The starting design is a 72-residue minibinder that lays two helices against the toxin CcdB from Spirochaetaceae.

Target sequence: MEQFDILYNKNKSSKNDVPYLINLQSDPMNILATTVVAPLRKTSKYSEQILTKLHIPITINNIDYTIFTSELASIPTNIIGDKVLNANYLRQDCTEAIDLLFTGF

Starting binder sequence: SSKEEFLELVMLAMNVIAEEYIKQLKEEAEEEGEEVDEEEFFDKIWDFERENGPESAKEAAKILMKLQKLSS

Structure prediction before any mutation:
Amino acid sequence: MEQFDILYNKNKSSKNDVPYLINLQSDPMNILATTVVAPLRKTSKYSEQILTKLHIPITINNIDYTIFTSELASIPTNIIGDKVLNANYLRQDCTEAIDLLFTGF
Amino acid sequence: SSKEEFLELVMLAMNVIAEEYIKQLKEEAEEEGEEVDEEEFFDKIWDFERENGPESAKEAAKILMKLQKLSS
Repeated sequence: MEQFDILYNKNKSSKNDVPYLINLQSDPMNILATTVVAPLRKTSKYSEQILTKLHIPITINNIDYTIFTSELASIPTNIIGDKVLNANYLRQDCTEAIDLLFTGF
Repeated sequence: SSKEEFLELVMLAMNVIAEEYIKQLKEEAEEEGEEVDEEEFFDKIWDFERENGPESAKEAAKILMKLQKLSS
């Protein structure tokens, strides 16, 4: 599991609403039992909650999702599913969103 | 940079807070004689993190950054 990996959500109660997760934790911290992730939700379902710069668009298999960086959570790695793709090309967007969330506007 | 260091400290603090909360959930389940499964706790962890984790982690990271500057 690497930083910016898009992974399946294995949690049965939430995977319909949050089908994917993005790993935001740097590689040295990936030896921990937990990792910091943000949820991906369908853009069309959550369009009224999306804030520019804070929430990041991504398309997976021709479906538009949004990364909700404001909903960071540290979760156990054993409930995270297989890698779908690596979104390192969004590194700058993700870093700016996290920076905005924690260090201010 | 100090911003990158701050964000790394925030994520480290989130991991520490989450591990403590998971430990607490496991101890409560054991006291009730129940088996423990982290998948079963996912929704509880997510709700806890949404309400408490990011802000508590942010405050912890600010303290750590101040201590780091004093020691440099």

Binder helix 1 runs from the target's C-terminal helix (I98, D99, F102) across its strands. Helix 2 reaches the target loop around N11, follows the target's A73 to P76, and also meets F102. All structures here are modeled, so every effect on binding is a prediction rather than a measurement. The starting design is the first baseline, and each mutant is built on and compared with the current one.

The first mutant combines M14S and E19M in helix 1 with F42I and E49D in helix 2. M14 rests on the target's V36, L72 and A73, E19 grazes its L32 to T34, F42 contacts its N11, I75 and I79, and E49 lies against its A73. Predicted affinity falls sharply, and no reliable pose emerges. Losing methionine's nonpolar bulk may matter, but the mutations cannot be separated.

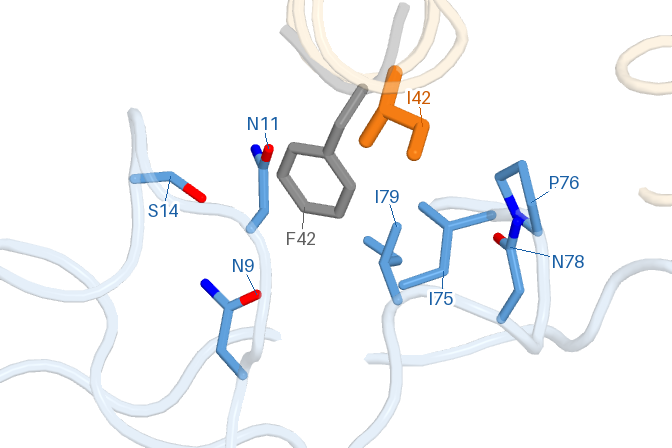
F42I near target N11, I75 and I79, with the old side chain gray, the new one orange and target residues blue. Each close-up shows one of several predicted models, with close polar atoms joined by dashes; the description keeps to bonds found in a majority of the models.

A18D and E49R change a helix 1 alanine that meets target S74 and the glutamate beside target A73. This mutant is predicted to bind far more weakly, and its placement is uncertain. Aspartate may fit poorly in alanine's small space, or the charge reversal at 49 may be responsible.

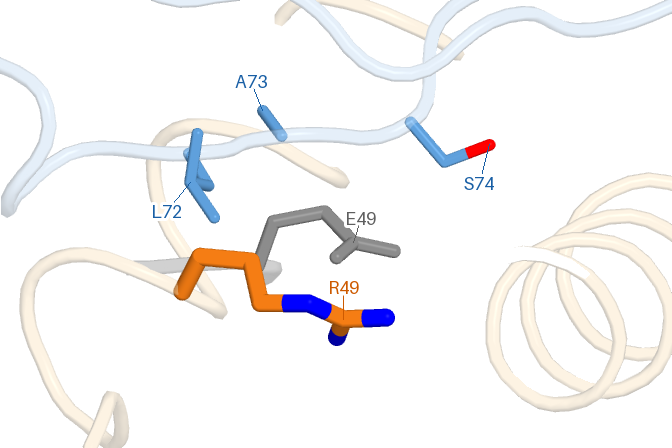
E49R, overlaid on the baseline pose, with target L72, A73 and S74.

Next come F6I and L12F in helix 1, with E38R and I45G in helix 2. On the target, F6 touches F102 and T103, L12 touches M29, E38 and I45 meet P76, and E38 hydrogen-bonds to N78. Predicted affinity drops steeply, leaving no trustworthy model of the complex. Glycine could loosen helix 2, though any of these mutations could contribute.

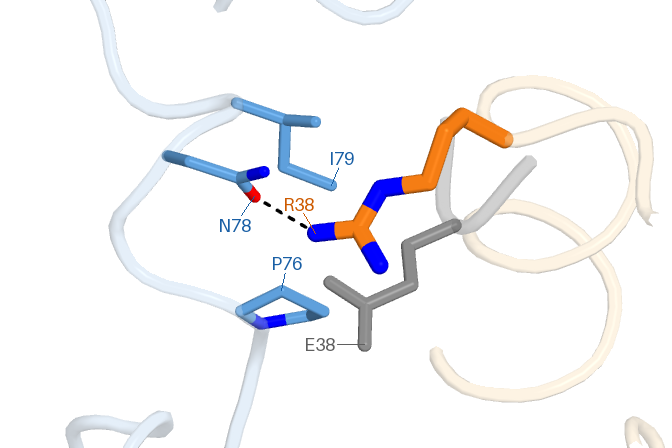
E38R beside target P76, N78 and I79.

D43S and P54R both lie in helix 2, where D43 hydrogen-bonds to target N11 and S13, and P54 rests against target F102. The mutant is predicted to bind more tightly and becomes the baseline. S43 has no consistent partner, while R54 lies along target L72 and F102 and hydrogen-bonds to the backbone of target S70 and L72. Arginine's long stem and donor-rich tip plausibly explain the gain, although it is not tested alone.

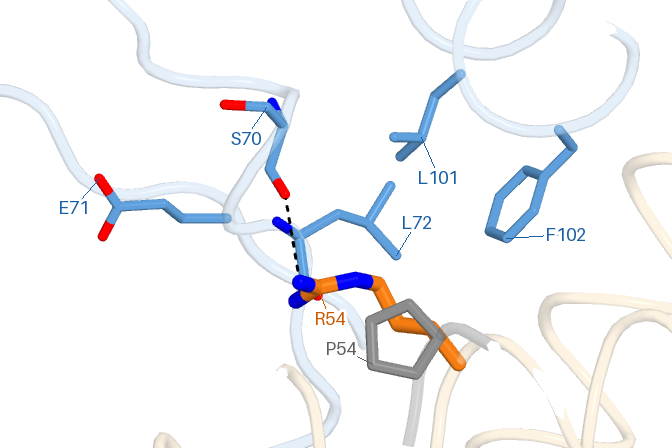
P54R with target S70, L72 and F102.

F6W and E49A alter the ring next to target T103 and the glutamate that touches target A73 and now hydrogen-bonds to the backbone of target S74. Binding is predicted to be much weaker, with no dependable pose. Alanine cannot make that side-chain bond, and tryptophan may be too bulky.

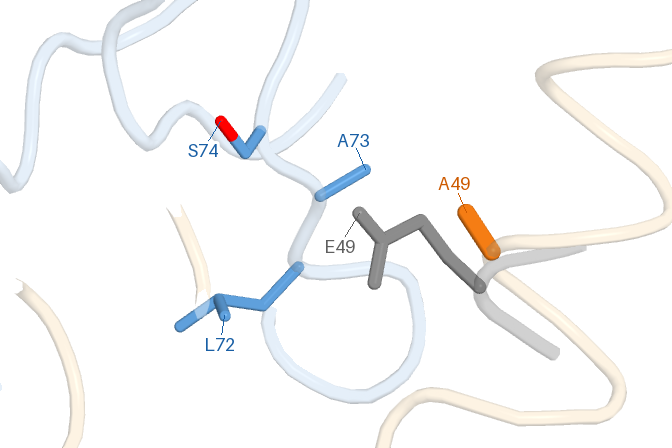
E49A, superimposed on the baseline pose, near target A73 and S74.

E49Q alone swaps that same glutamate, beside target A73 and S74, for its neutral amide. Predicted affinity falls. Q49 keeps both the contact and the backbone hydrogen bond, so the contacts do not explain the loss. The negative charge itself may be useful.

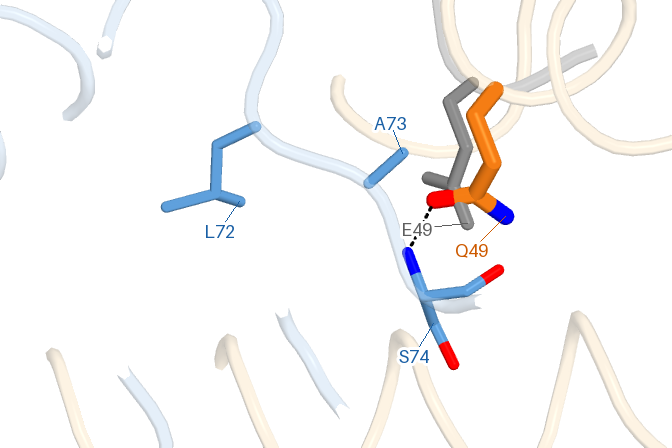
E49Q alongside target L72, A73 and S74.

L7R replaces a helix 1 leucine that sits against target I98, D99 and F102. Predicted affinity rises, and the mutation is carried forward. R7 still touches I98 and F102 and forms a salt bridge to D99, while the binder's K3 loses its own. Binder F6 and M11 also gain contact with target F102. Arginine probably suits a spot where a nonpolar patch borders an acid, since it can engage both.

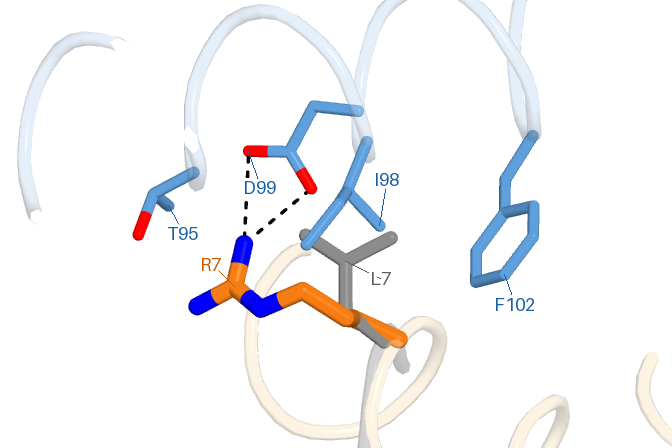
L7R among target T95, I98, D99 and F102.

W46V and E49L change neighboring turns of helix 2. W46 spans target L21, V37, P39, A73 and I75, and E49 touches target A73. The result is a large fall in predicted affinity. V46 instead meets target N11 and I79, and L49 only skims the target's A73 to P76. Valine likely cannot fill the tryptophan's site, and the charge at 49 is lost too.

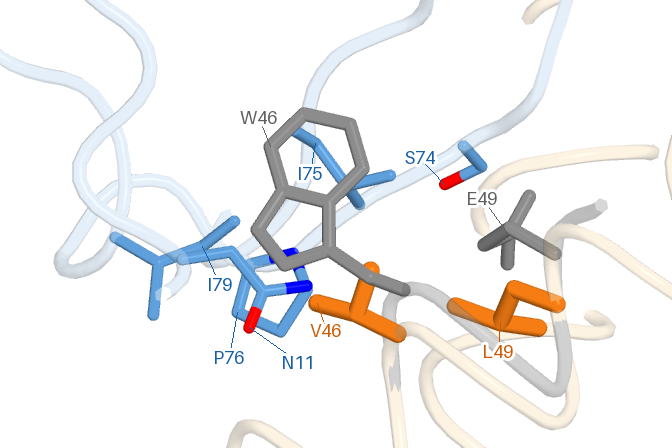
W46V and E49L, with the baseline binder laid onto the new pose, near target N11, I75, P76 and I79.

N15I is paired with E49Q. In helix 1, N15 hydrogen-bonds to target Q25, T34 and S74 and touches L32, while E49 adjoins target A73. This mutant is predicted to bind more weakly. I15 contacts target Q25, L32 and V36 without the hydrogen bonds, and Q49 bonds to the target's S74 backbone. Leaving polar partners unsatisfied could be costly, but E49Q was unfavorable alone and may account for the result.

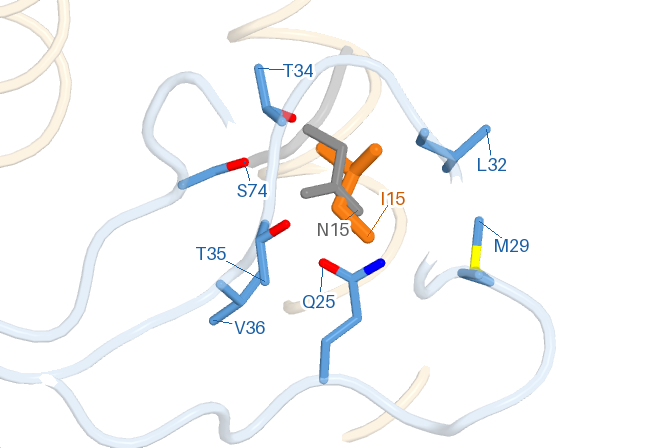
N15I with target Q25, L32, T34, V36 and S74.

E39R and K58Q sit far apart on helix 2. E39 touches and hydrogen-bonds to target N11 and K12, and K58 leans on target F102. Predicted affinity goes down. R39 keeps a backbone hydrogen bond to N11 and meets target I79 but loses K12, while Q58 bonds to the F102 backbone. A positive charge may be unwelcome near the target's K10 and K12, though Q58 could share the blame.

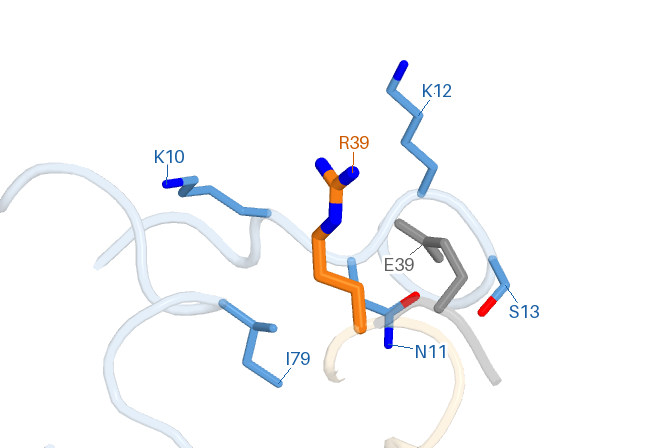
E39R beside target K10, N11, K12 and I79.

R7F and I45M replace the arginine that engages target I98, D99 and F102 and the isoleucine on target P76. Weaker binding is predicted. F7 contacts target F4, L24, C94, T95 and I98, giving up F102 and the salt bridge, and M45 only brushes the target's S74 to P76. The added nonpolar contact apparently does not repay these combined losses.

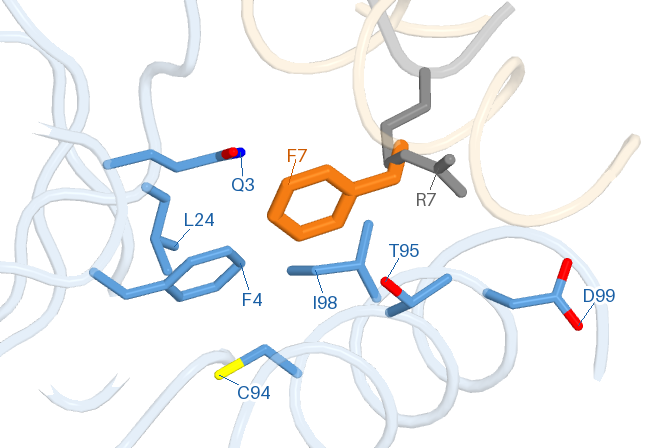
R7F among target F4, L24, C94, I98 and D99.

E39D, F42G, R50V and K58I all fall in helix 2. On the target, E39 engages N11 and K12, F42 touches N11, I75 and I79, R50 scarcely reaches E71, and K58 meets F102. The mutant is predicted to bind more tightly, and all four mutations enter the baseline. D39 stays with N11 and K12, G42 makes almost no contact, V50 rests against E71, and I58 against F102. Binder S43 gains a hydrogen bond to target N11, and binder M14 reaches F102. Isoleucine may suit that aromatic ring, and removing F42 may let the helix settle, but no mutation can be credited individually.

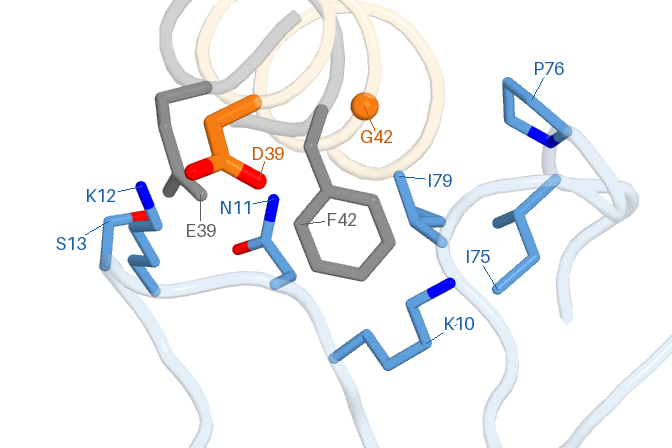
E39D and F42G near target N11, K12, I75 and I79.

I45F, E49V, V50N and I58V change helix 2 residues that touch target P76, A73, E71 and F102, respectively, with E49 also bonded to the target's S74 backbone. Predicted affinity falls a long way. F45 spreads over target S74 to P76, V49 keeps A73 but loses the hydrogen bond, N50 makes only glancing contact, and V58 stays on F102. Binder W46 also loses a hydrogen bond to the target's E71 backbone. Losing E49 is a plausible contributor, given its earlier mutants.

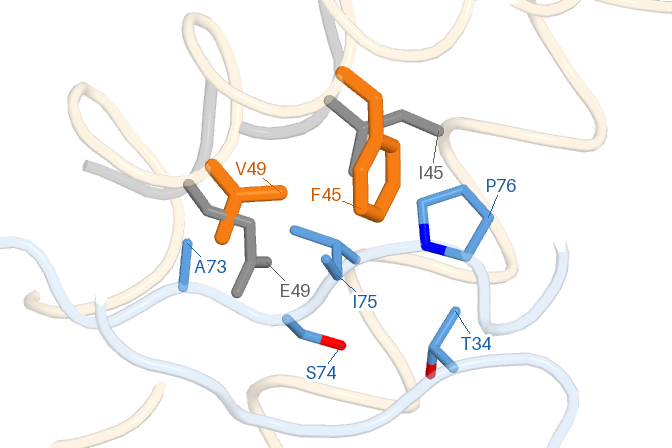
I45F and E49V along target A73, S74, I75 and P76.

W46F shrinks the ring that contacts target L21, V37, P39, A73 and I75 and hydrogen-bonds to the E71 backbone. It is predicted to bind more weakly. F46 touches target P39, E71 and A73, but no longer reaches L21, V37 or I75, and it has no NH to donate. Both tryptophan's size and its hydrogen bond probably count.

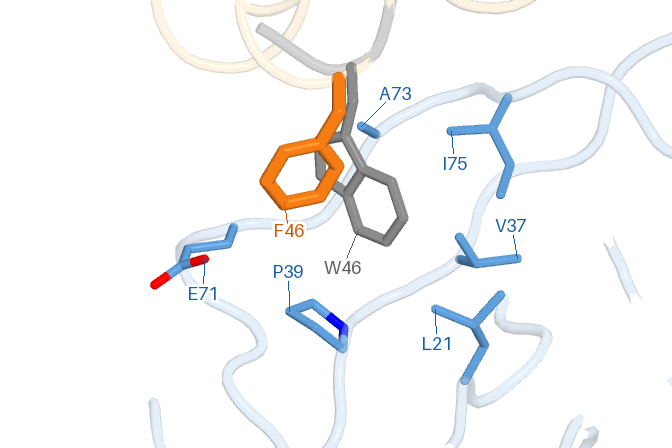
W46F with target L21, V37, P39, E71, A73 and I75.

F6L replaces the helix 1 ring lying against target F102 and T103. Predicted affinity is essentially unchanged, and the baseline keeps F6. L6 hardly reaches either residue, suggesting that this contact contributes little.

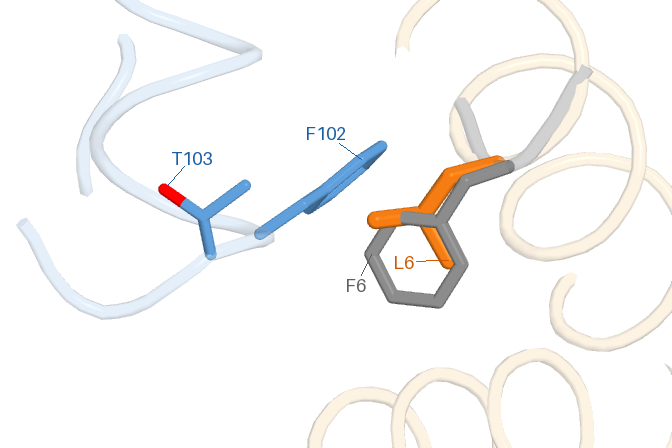
F6L next to target F102 and T103.

N15D and I45T change the asparagine bonded to target Q25, T34 and S74 and the isoleucine resting on target P76. Predicted affinity rises, and both mutations are kept. D15 preserves those hydrogen bonds but loses contact with target L32, and T45 still touches P76. A carboxylate may accept the bonds more strongly, though threonine's share is unknown.

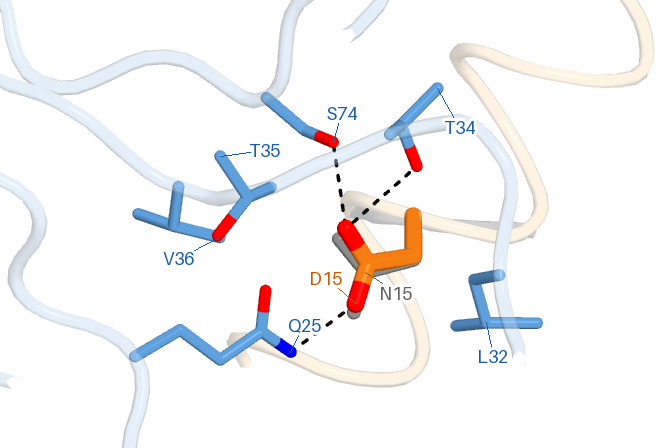
N15D with target Q25, T34 and S74.

This mutant is the best design overall, carrying L7R, N15D, E39D, F42G, D43S, I45T, R50V, P54R and K58I. It has a confidently modeled interface and is predicted to bind far more tightly than the starting design.

Final binder sequence: SSKEEFRELVMLAMDVIAEEYIKQLKEEAEEEGEEVDEDEFGSKTWDFEVENGRESAIEAAKILMKLQKLSS

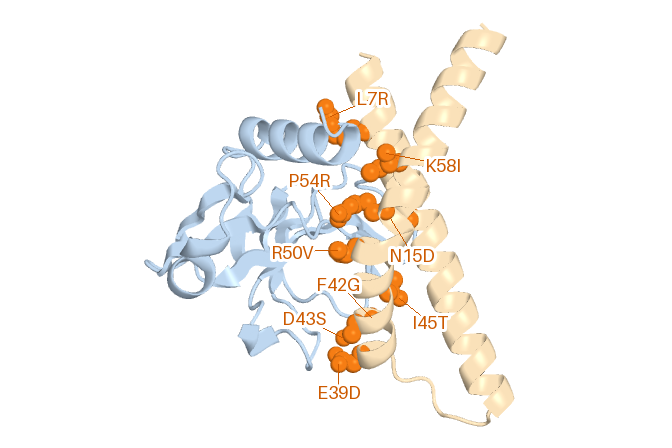
The final complex, with the target pale blue, the binder pale orange and side chains that differ from the start as orange spheres.

For this target, the predictions favor nonpolar cover around its I98 and F102, supplied by binder V10, M11, M14 and I58, with polar partners at the edges. Single mutations give the clearest support to arginine at binder position 7 beside target D99, tryptophan at 46 against the target's strands, and glutamate at 49 beside its A73 and S74. Combined mutations also favor aspartate at 15 for target Q25, T34 and S74, an acid at 39 by target N11 and K12, and arginine at 54 to reach the backbone of target S70 and L72. Binder position 6 tolerates leucine, and 42 and 45 do not appear to need large side chains. The models argue against shrinking W46 or replacing E49 and, less directly, against trading the polar bonds at 7 and 15 for nonpolar contact.